The starting design was an antibody Fv with no reliably defined position on its target, a CRM domain-containing protein from Lacticaseibacillus. All structures described here, and all gains, losses and neutral effects, were computational estimates rather than measurements.

Target sequence: MLTGKQKRFLRAQGNTLKPLVILGKNGLTPTLVQSVAAAIEAHELVKINLLPTTEDTPKAVGDYLVEAIGGLQVAQTIGHTVLVYKPAFNPDHRKLSVEVAKL

Starting design: VH: QVQLVQSGAEVKKPGASVKVSCKGSGYNFTKKEIHWVRQAPGQRLEWIGEIFPIYGRTKYNQKFKGRVTLTVDISASTAYMELSSLRSEDTAVYYCARFNPKIDRGSLDIWGQGTLVTVSS VL: DVVMTQSPLSLPVTPGEPASISCRSSQSLLAPLGINFLNWYLQKPGQSPQLLIYGASNRASGVPDRFSGSGSGTDFTLKISRVEAEDVGVYYCMQRYGDKYTFGQGTKVEIK

Folding the sequences together gives this model.
């Protein structure tokens, strides 16, 4: 479970991130969830942008992803974006999570 | 134990509506989708749609869009499927099933016992 | 729509012998991270379907190890190493790749 300090750190890192995943008119699909899982394994912190054509809310997307991807946590929901965090399974990808653990 | 318990069999006339209930127990009902699937006599399984309980978010097989409505009552841990303008070809067993959303385990892992809906004049 | 095609549609077997069921999809079901969005279900006579295999090759909880799934992309196989009397019923493959989930025609396994 992320502490308040860890969430603030992740939000700061996320402020300059470009969205890696775009949620469009098809919304939450199995393939979208898979794409998020691949992106978060590679980068540990992923910004998801919801296009106006989606009926899902940032909160709904975040809650769904927490259930679908074990160990995933929501660092922020703001406007039409969701910022999600998960330590990588592969130790070679664990860069951000090493810094988060120090906090 | 995790289970889904459906309402009993229904006999309807053409043009009527039917509402089938599906009560979930033994898990957090709000966190997992409920899917609806039917099987007409001698036919393959046919997916009708899904609902994510906490938001009421639905997706429908386009074949049924306009005639089917999926809803939930979170406080009763119960999902509902309503099918309107019934035809004889809607005679089938209707199942609810829970979807496990985990990406490595994604599946309809728990099924209700089925509800026979018979449409006859 | 993703079309799922099973073969054979009827499979009479002798108890103790192996059985093999083929499932083909009209589109690849292989997603990122190497997961195939293909599941197998068994519907025993008079019962609701039950999950056997998820992700093409993983046995669901409580499923005996005589059941195995294999394949990737568009071609999938369910094998039963030694058929038992309790294995009779209709086997369905199902794809979960897109927004509309579709099932194969079913393969009826019965004792001859």

Binder residues carry the label VH or VL and are numbered sequentially along each chain, not by an antibody scheme. Each mutant was made from the baseline, the best design up to that point, and compared with it.

## VH K31Y

Tyrosine replaced a CDR-H1 lysine whose contacts could not be assigned. The mutant was a poorer predicted binder. Its placement was also uncertain, leaving no structural explanation.

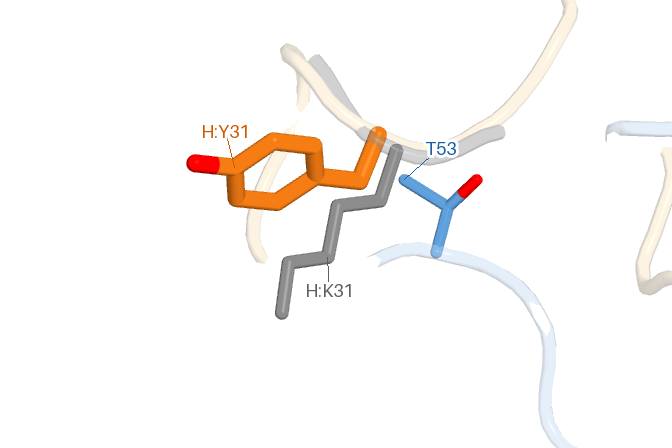
VH K31Y near target T53, with the old binder overlaid on the new pose (old side chain gray, new orange, target residues blue). The close-ups each come from a single predicted structure, whose polar contacts are dashed; a bond that most other predictions lack is treated as absent in the text.

## VH Y55M

In CDR-H2, a tyrosine with no established partners became methionine. This was computed to be unfavorable. The complex remained ill-defined, so the loss could not be traced to a contact.

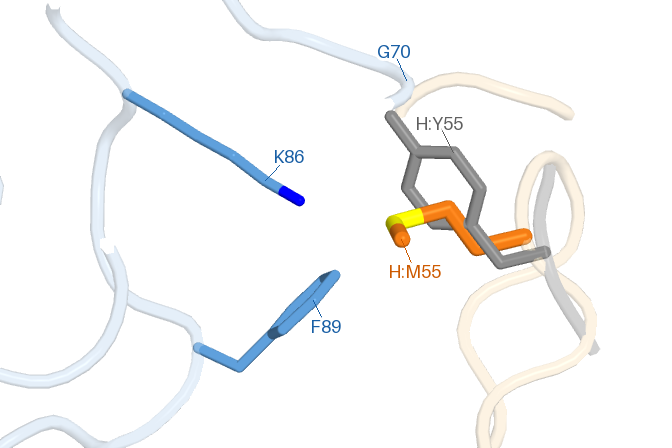
VH Y55M with target G70, K86 and F89, the old binder overlaid on the new pose.

## VH K102A

A CDR-H3 lysine, its contacts likewise unknown, was shortened to alanine. The mutation was predicted to be harmful. No dependable binding geometry emerged to show why, and the starting design remained the baseline.

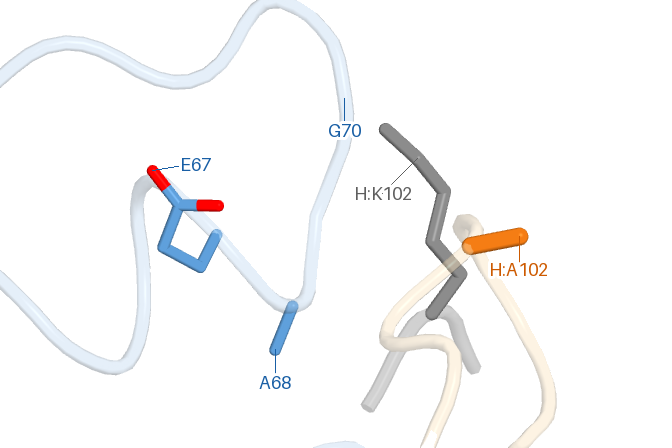
VH K102A with target E67, A68 and G70.

## VH F52Y

This mutation added a hydroxyl to a CDR-H2 phenylalanine that had no assignable contacts. The mutant was a better predicted binder and became the baseline. The Fv now took a defined position, with VH Y52 against Y64 on a target helix. A ring with a polar tip may have suited this surface, although the hydroxyl showed no hydrogen bond to the target.

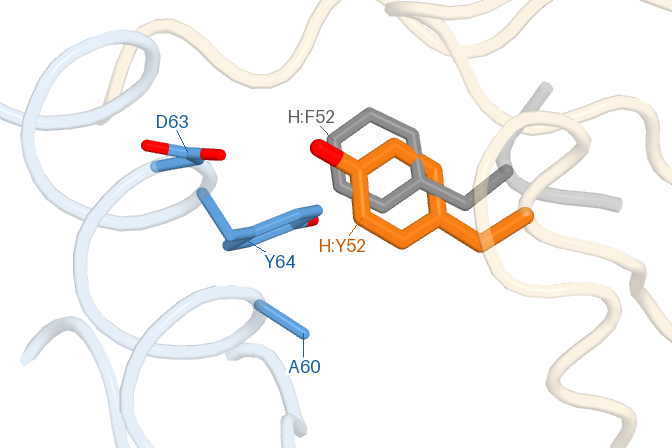
VH F52Y with target A60, D63 and Y64.

## VH Y55R

VH Y55, which now rested on target A60 and hydrogen-bonded to D63, was changed to arginine. The exchange was computed to be unfavorable, and the Fv could no longer be placed reliably. A positive charge apparently did not compensate for the tyrosine's contacts, despite the acidic neighborhood.

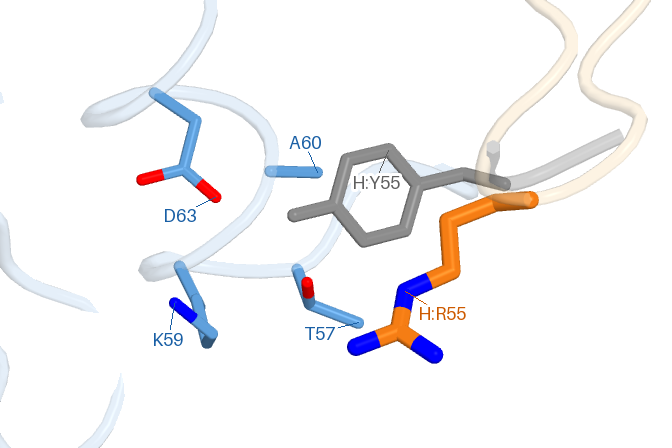
VH Y55R overlaid on the earlier design's pose, with target T57, K59, A60 and D63.

## VL L33N

Asparagine replaced the CDR-L1 leucine that lay against target A37 and A38. The result was a far poorer predicted binder, with no settled orientation. The methyl side chains of these helical alanines offer an amide no hydrogen bonds, so the patch probably needed a nonpolar partner.

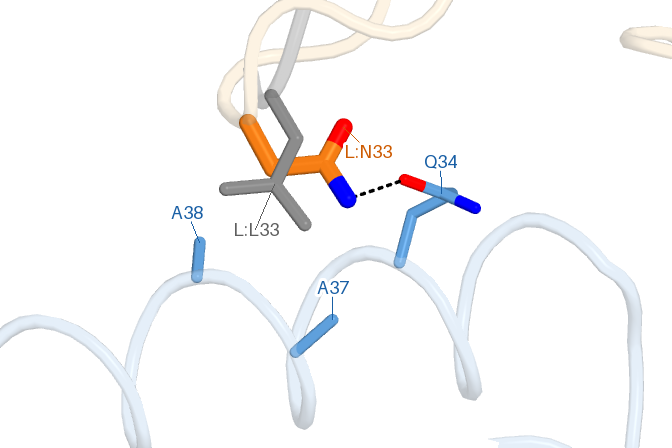
VL L33N with target Q34, A37 and A38.

## VL R96V

In CDR-L3, an arginine that only grazed target P30 became valine. The mutation was computed to be strongly favorable and was carried forward.

Valine also made only marginal contact with P30. Elsewhere, VL L33 gained packing against target Q34, while VH E33 lost its hydrogen bond to target Y64 and VH P101 lost contact with A68. These shifts did not readily explain so large a gain. Possibly it had been costly to confine a long, charged side chain beside a nonpolar proline.

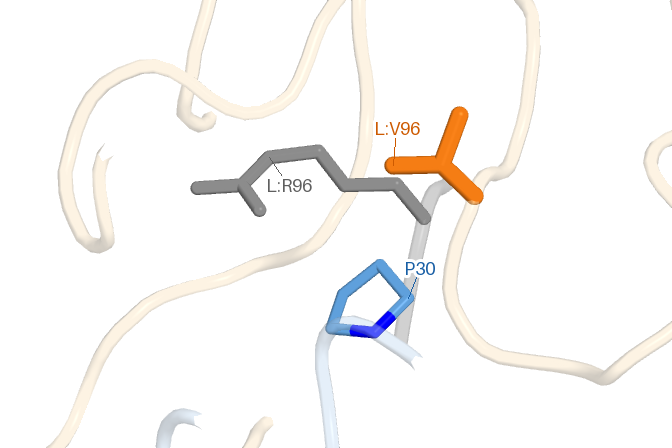
VL R96V with target P30.

## VH R57S

VH R57 in CDR-H2 lay along target loop residues E55 and D56, forming a salt bridge with the latter. Replacing it with serine was predicted to be very harmful. Serine hydrogen-bonded to D56, but this was probably a poor substitute for both the packing and the ion pair.

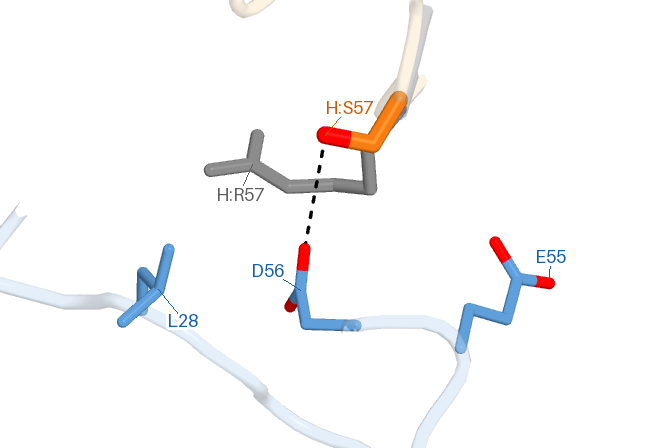
VH R57S with target L28, E55 and D56.

## VH Y55S

Serine replaced VH Y55, which in this baseline contacted target K59 and A60 and hydrogen-bonded to D63. The mutant was a better predicted binder and became the baseline.

The serine hydrogen-bonded to target D56 instead. VH Y52 gained a hydrogen bond to the target backbone at A60, VH I54 met the same alanine, and VH K31 reached target E67. A short polar residue may have let the loop settle closer than the bulkier tyrosine, methionine or arginine allowed.

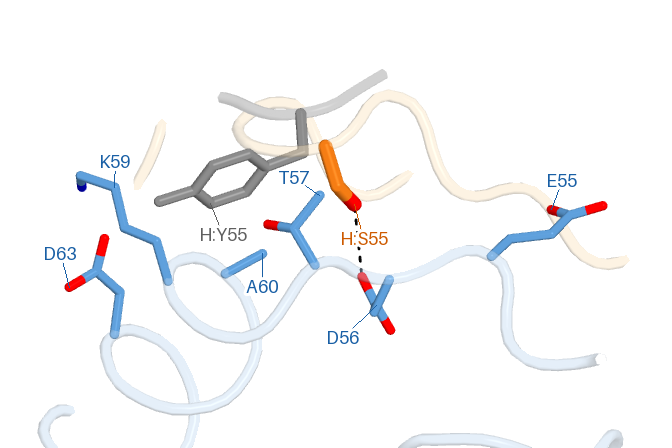
VH Y55S with target D56, K59, A60 and D63 among the surrounding residues.

## VH I54A

The neighboring isoleucine, which touched target A60 and D63, was trimmed to alanine. The mutation was predicted to be harmless but offered no clear gain and was not retained. Alanine kept only the A60 contact. VH P101 gained target A68, while VH F99 lost P30 and VL L33 lost A38. The isoleucine's extra bulk appeared dispensable.

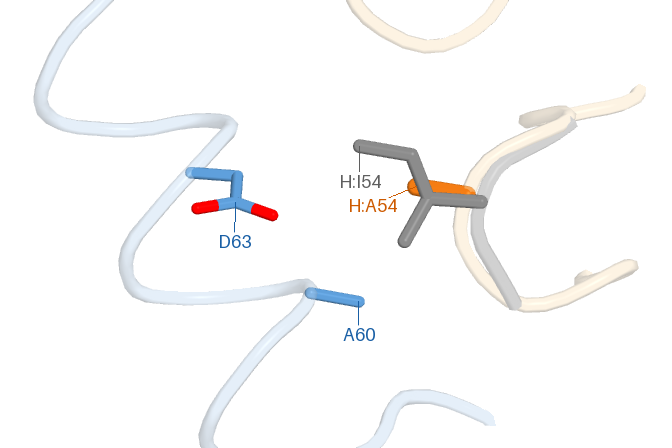
VH I54A with target A60 and D63.

## VH E33Y

A CDR-H1 glutamate lying against target Y64 became tyrosine. This was computed to be highly unfavorable. The new ring touched target L28 and Y64, and VH Y52 also reached L28. However, VH K31 left target E67, and hydrogen bonds from VH Y52 to target A60 and from the VH T58 backbone to target E55 disappeared. The larger residue probably made its contacts by displacing its neighbors.

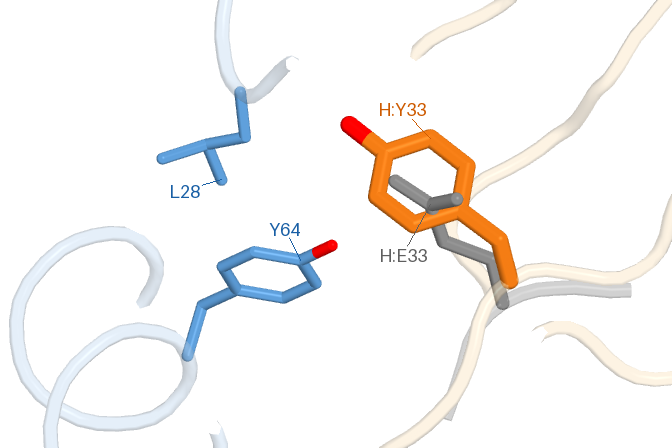
VH E33Y with target L28 and Y64.

## VH P101N

Asparagine replaced the CDR-H3 proline that sat against target Y64 and E67. The effect was computed to be neutral, and proline stayed. Asparagine packed against target Y64 and A68 and hydrogen-bonded to the Y64 backbone. New hydrogen bonds also linked VH K102 to target E67 and VH I103 to target Q34, while VH Y52 lost its bond to A60. The cost of burying polar groups may have offset the additions.

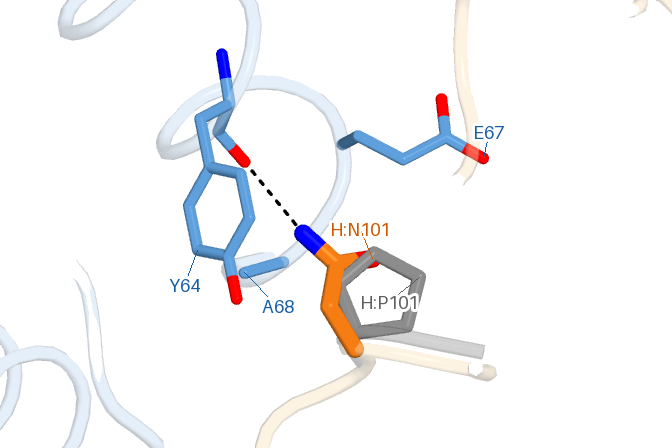
VH P101N with target Y64, E67 and A68.

## VH F99K

VH F99 in CDR-H3, which rested on target P30, was changed to lysine. The mutant was a much poorer predicted binder and lacked a well-defined binding mode. Aromatic rings pack well against proline, and a flexible, charged side chain probably could not fill that role.

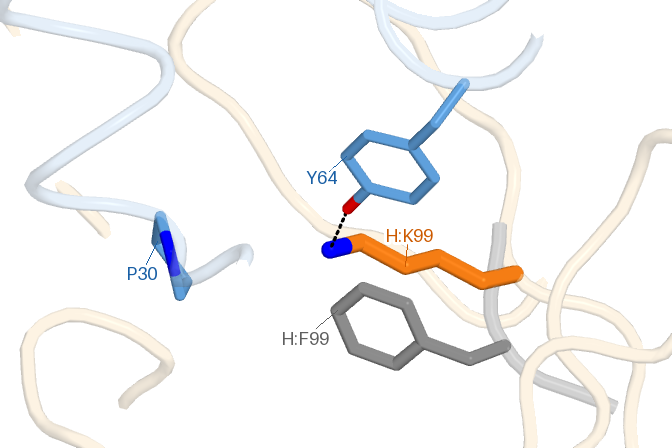
VH F99K with target P30 and Y64.

## VH R57K

Lysine replaced the arginine that contacted target E55 and formed an ion pair with D56. The mutation was predicted to be very harmful. Lysine preserved the salt bridge and the E55 contact but no longer packed against D56. The hydrogen bonds from VH S55 and VH T58 to this target loop were also lost. Charge alone seemed insufficient, suggesting a role for arginine's flat guanidinium group.

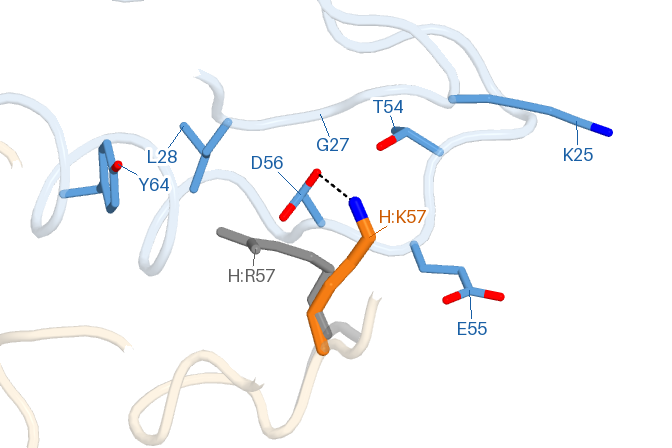
VH R57K with target E55, D56 and neighbors including L28 and Y64.

## VL L33P

VL L33 packed against target Q34, A37 and A38, and its backbone hydrogen-bonded to Q34. Mutation to proline was predicted to be harmless, though without a benefit that would change the baseline.

Proline, lacking a backbone NH, kept only the Q34 packing, and VL A31 lost contact with that residue. Meanwhile, VH P101, VH I103 and VL V96 gained packing against target A68, A37 and P30, respectively. These contacts and proline's nonpolar character may explain why it fared better than asparagine.

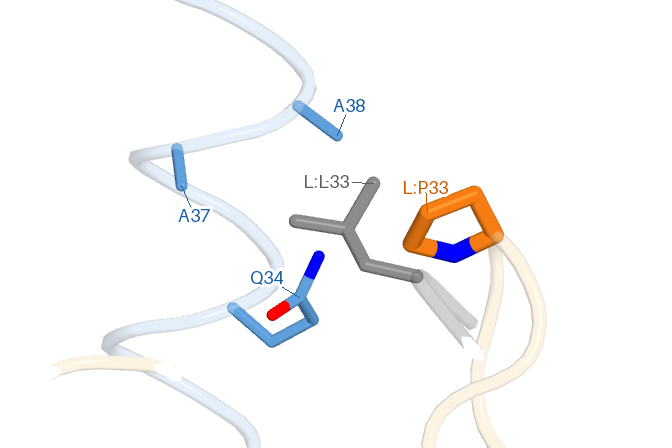
VL L33P with target Q34, A37 and A38.

## VH R57H

The arginine spanning target E55 and D56 was exchanged for histidine, giving a poorer predicted binder. Histidine packed against both residues, with a hydrogen bond to D56 in place of the salt bridge. VH Y52 gained target L28, and VH T58 lost its bond to E55. The retained packing may have made the penalty smaller than with serine or lysine.

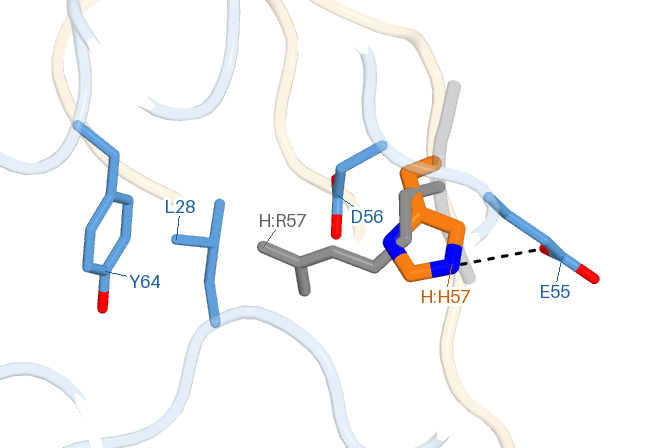
VH R57H with target L28, E55, D56 and Y64.

## VL F37L

Leucine replaced a CDR-L1 phenylalanine that touched target P30, T31 and Q34. The mutation was predicted to be helpful and entered the baseline.

Leucine kept the P30 and T31 contacts, while VL P32 gained target Q34 and S35, and VL V96 closed against P30. A salt bridge from VH K32 to target E67 was lost, as was the bond from VH Y52 to A60. The smaller hydrophobic residue probably let VL fit more closely along this helix.

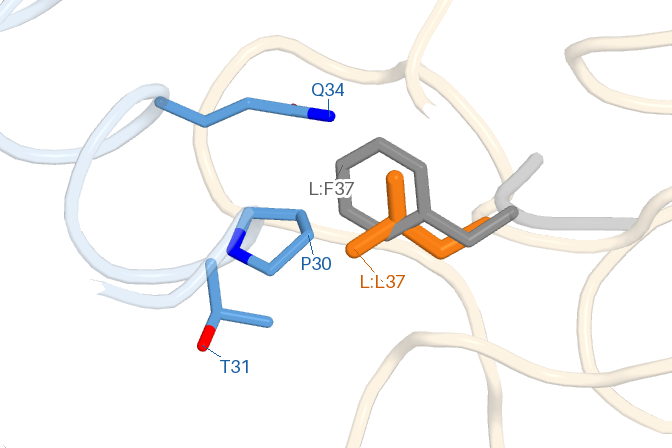
VL F37L with target P30, T31 and Q34.

## VH R57Y

VH R57, still lying on target E55 and salt-bridged to D56, became tyrosine. This was computed to be unfavorable, so arginine stayed. The ring packed against both residues without a salt bridge. As with histidine, a flat side chain seemed to reproduce only part of arginine's contribution.

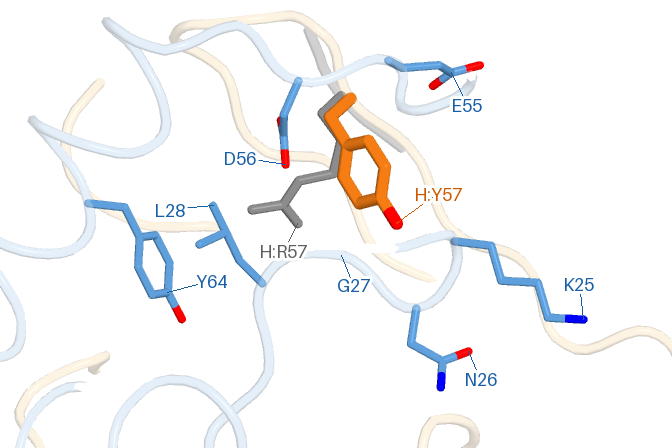
VH R57Y with target E55, D56 and neighbors including N26 and L28.

## The resulting design

The best design combined VH F52Y, VH Y55S, VL F37L and VL R96V. It was a far better predicted binder than the starting design, with a confidently modelled interface.

Final sequence: VH: QVQLVQSGAEVKKPGASVKVSCKGSGYNFTKKEIHWVRQAPGQRLEWIGEIYPISGRTKYNQKFKGRVTLTVDISASTAYMELSSLRSEDTAVYYCARFNPKIDRGSLDIWGQGTLVTVSS VL: DVVMTQSPLSLPVTPGEPASISCRSSQSLLAPLGINLLNWYLQKPGQSPQLLIYGASNRASGVPDRFSGSGSGTDFTLKISRVEAEDVGVYYCMQVYGDKYTFGQGTKVEIK

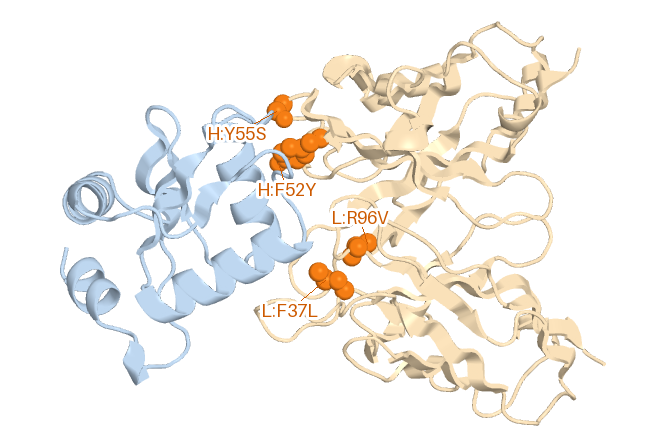
The whole final complex, with the target pale blue, the binder pale orange and side chains that differ from the start as orange spheres.

Along the target helix from P30 to A38, the predictions favored nonpolar partners. VH F99, VL L37 and VL V96 surrounded target P30, and VL L33 covered A37 and A38, while the backbones of VL L33 and VL I35 hydrogen-bonded to Q34. On the helix bearing target A60 and Y64, they favored tyrosine at VH 52, which finally packed against both and bonded to the Y64 backbone. Nearby, VH 54 tolerated alanine and VH 101 asparagine.

At the target's acidic E55–D56 loop, the preferred pairing was a small hydrogen-bonding serine at VH 55 with arginine at VH 57, which supplied both packing and charge. The predictions argued against replacing that arginine, even with lysine, and against a bulky ring at VH 33, a polar amide at VL 33, or long, positively charged side chains beside target P30.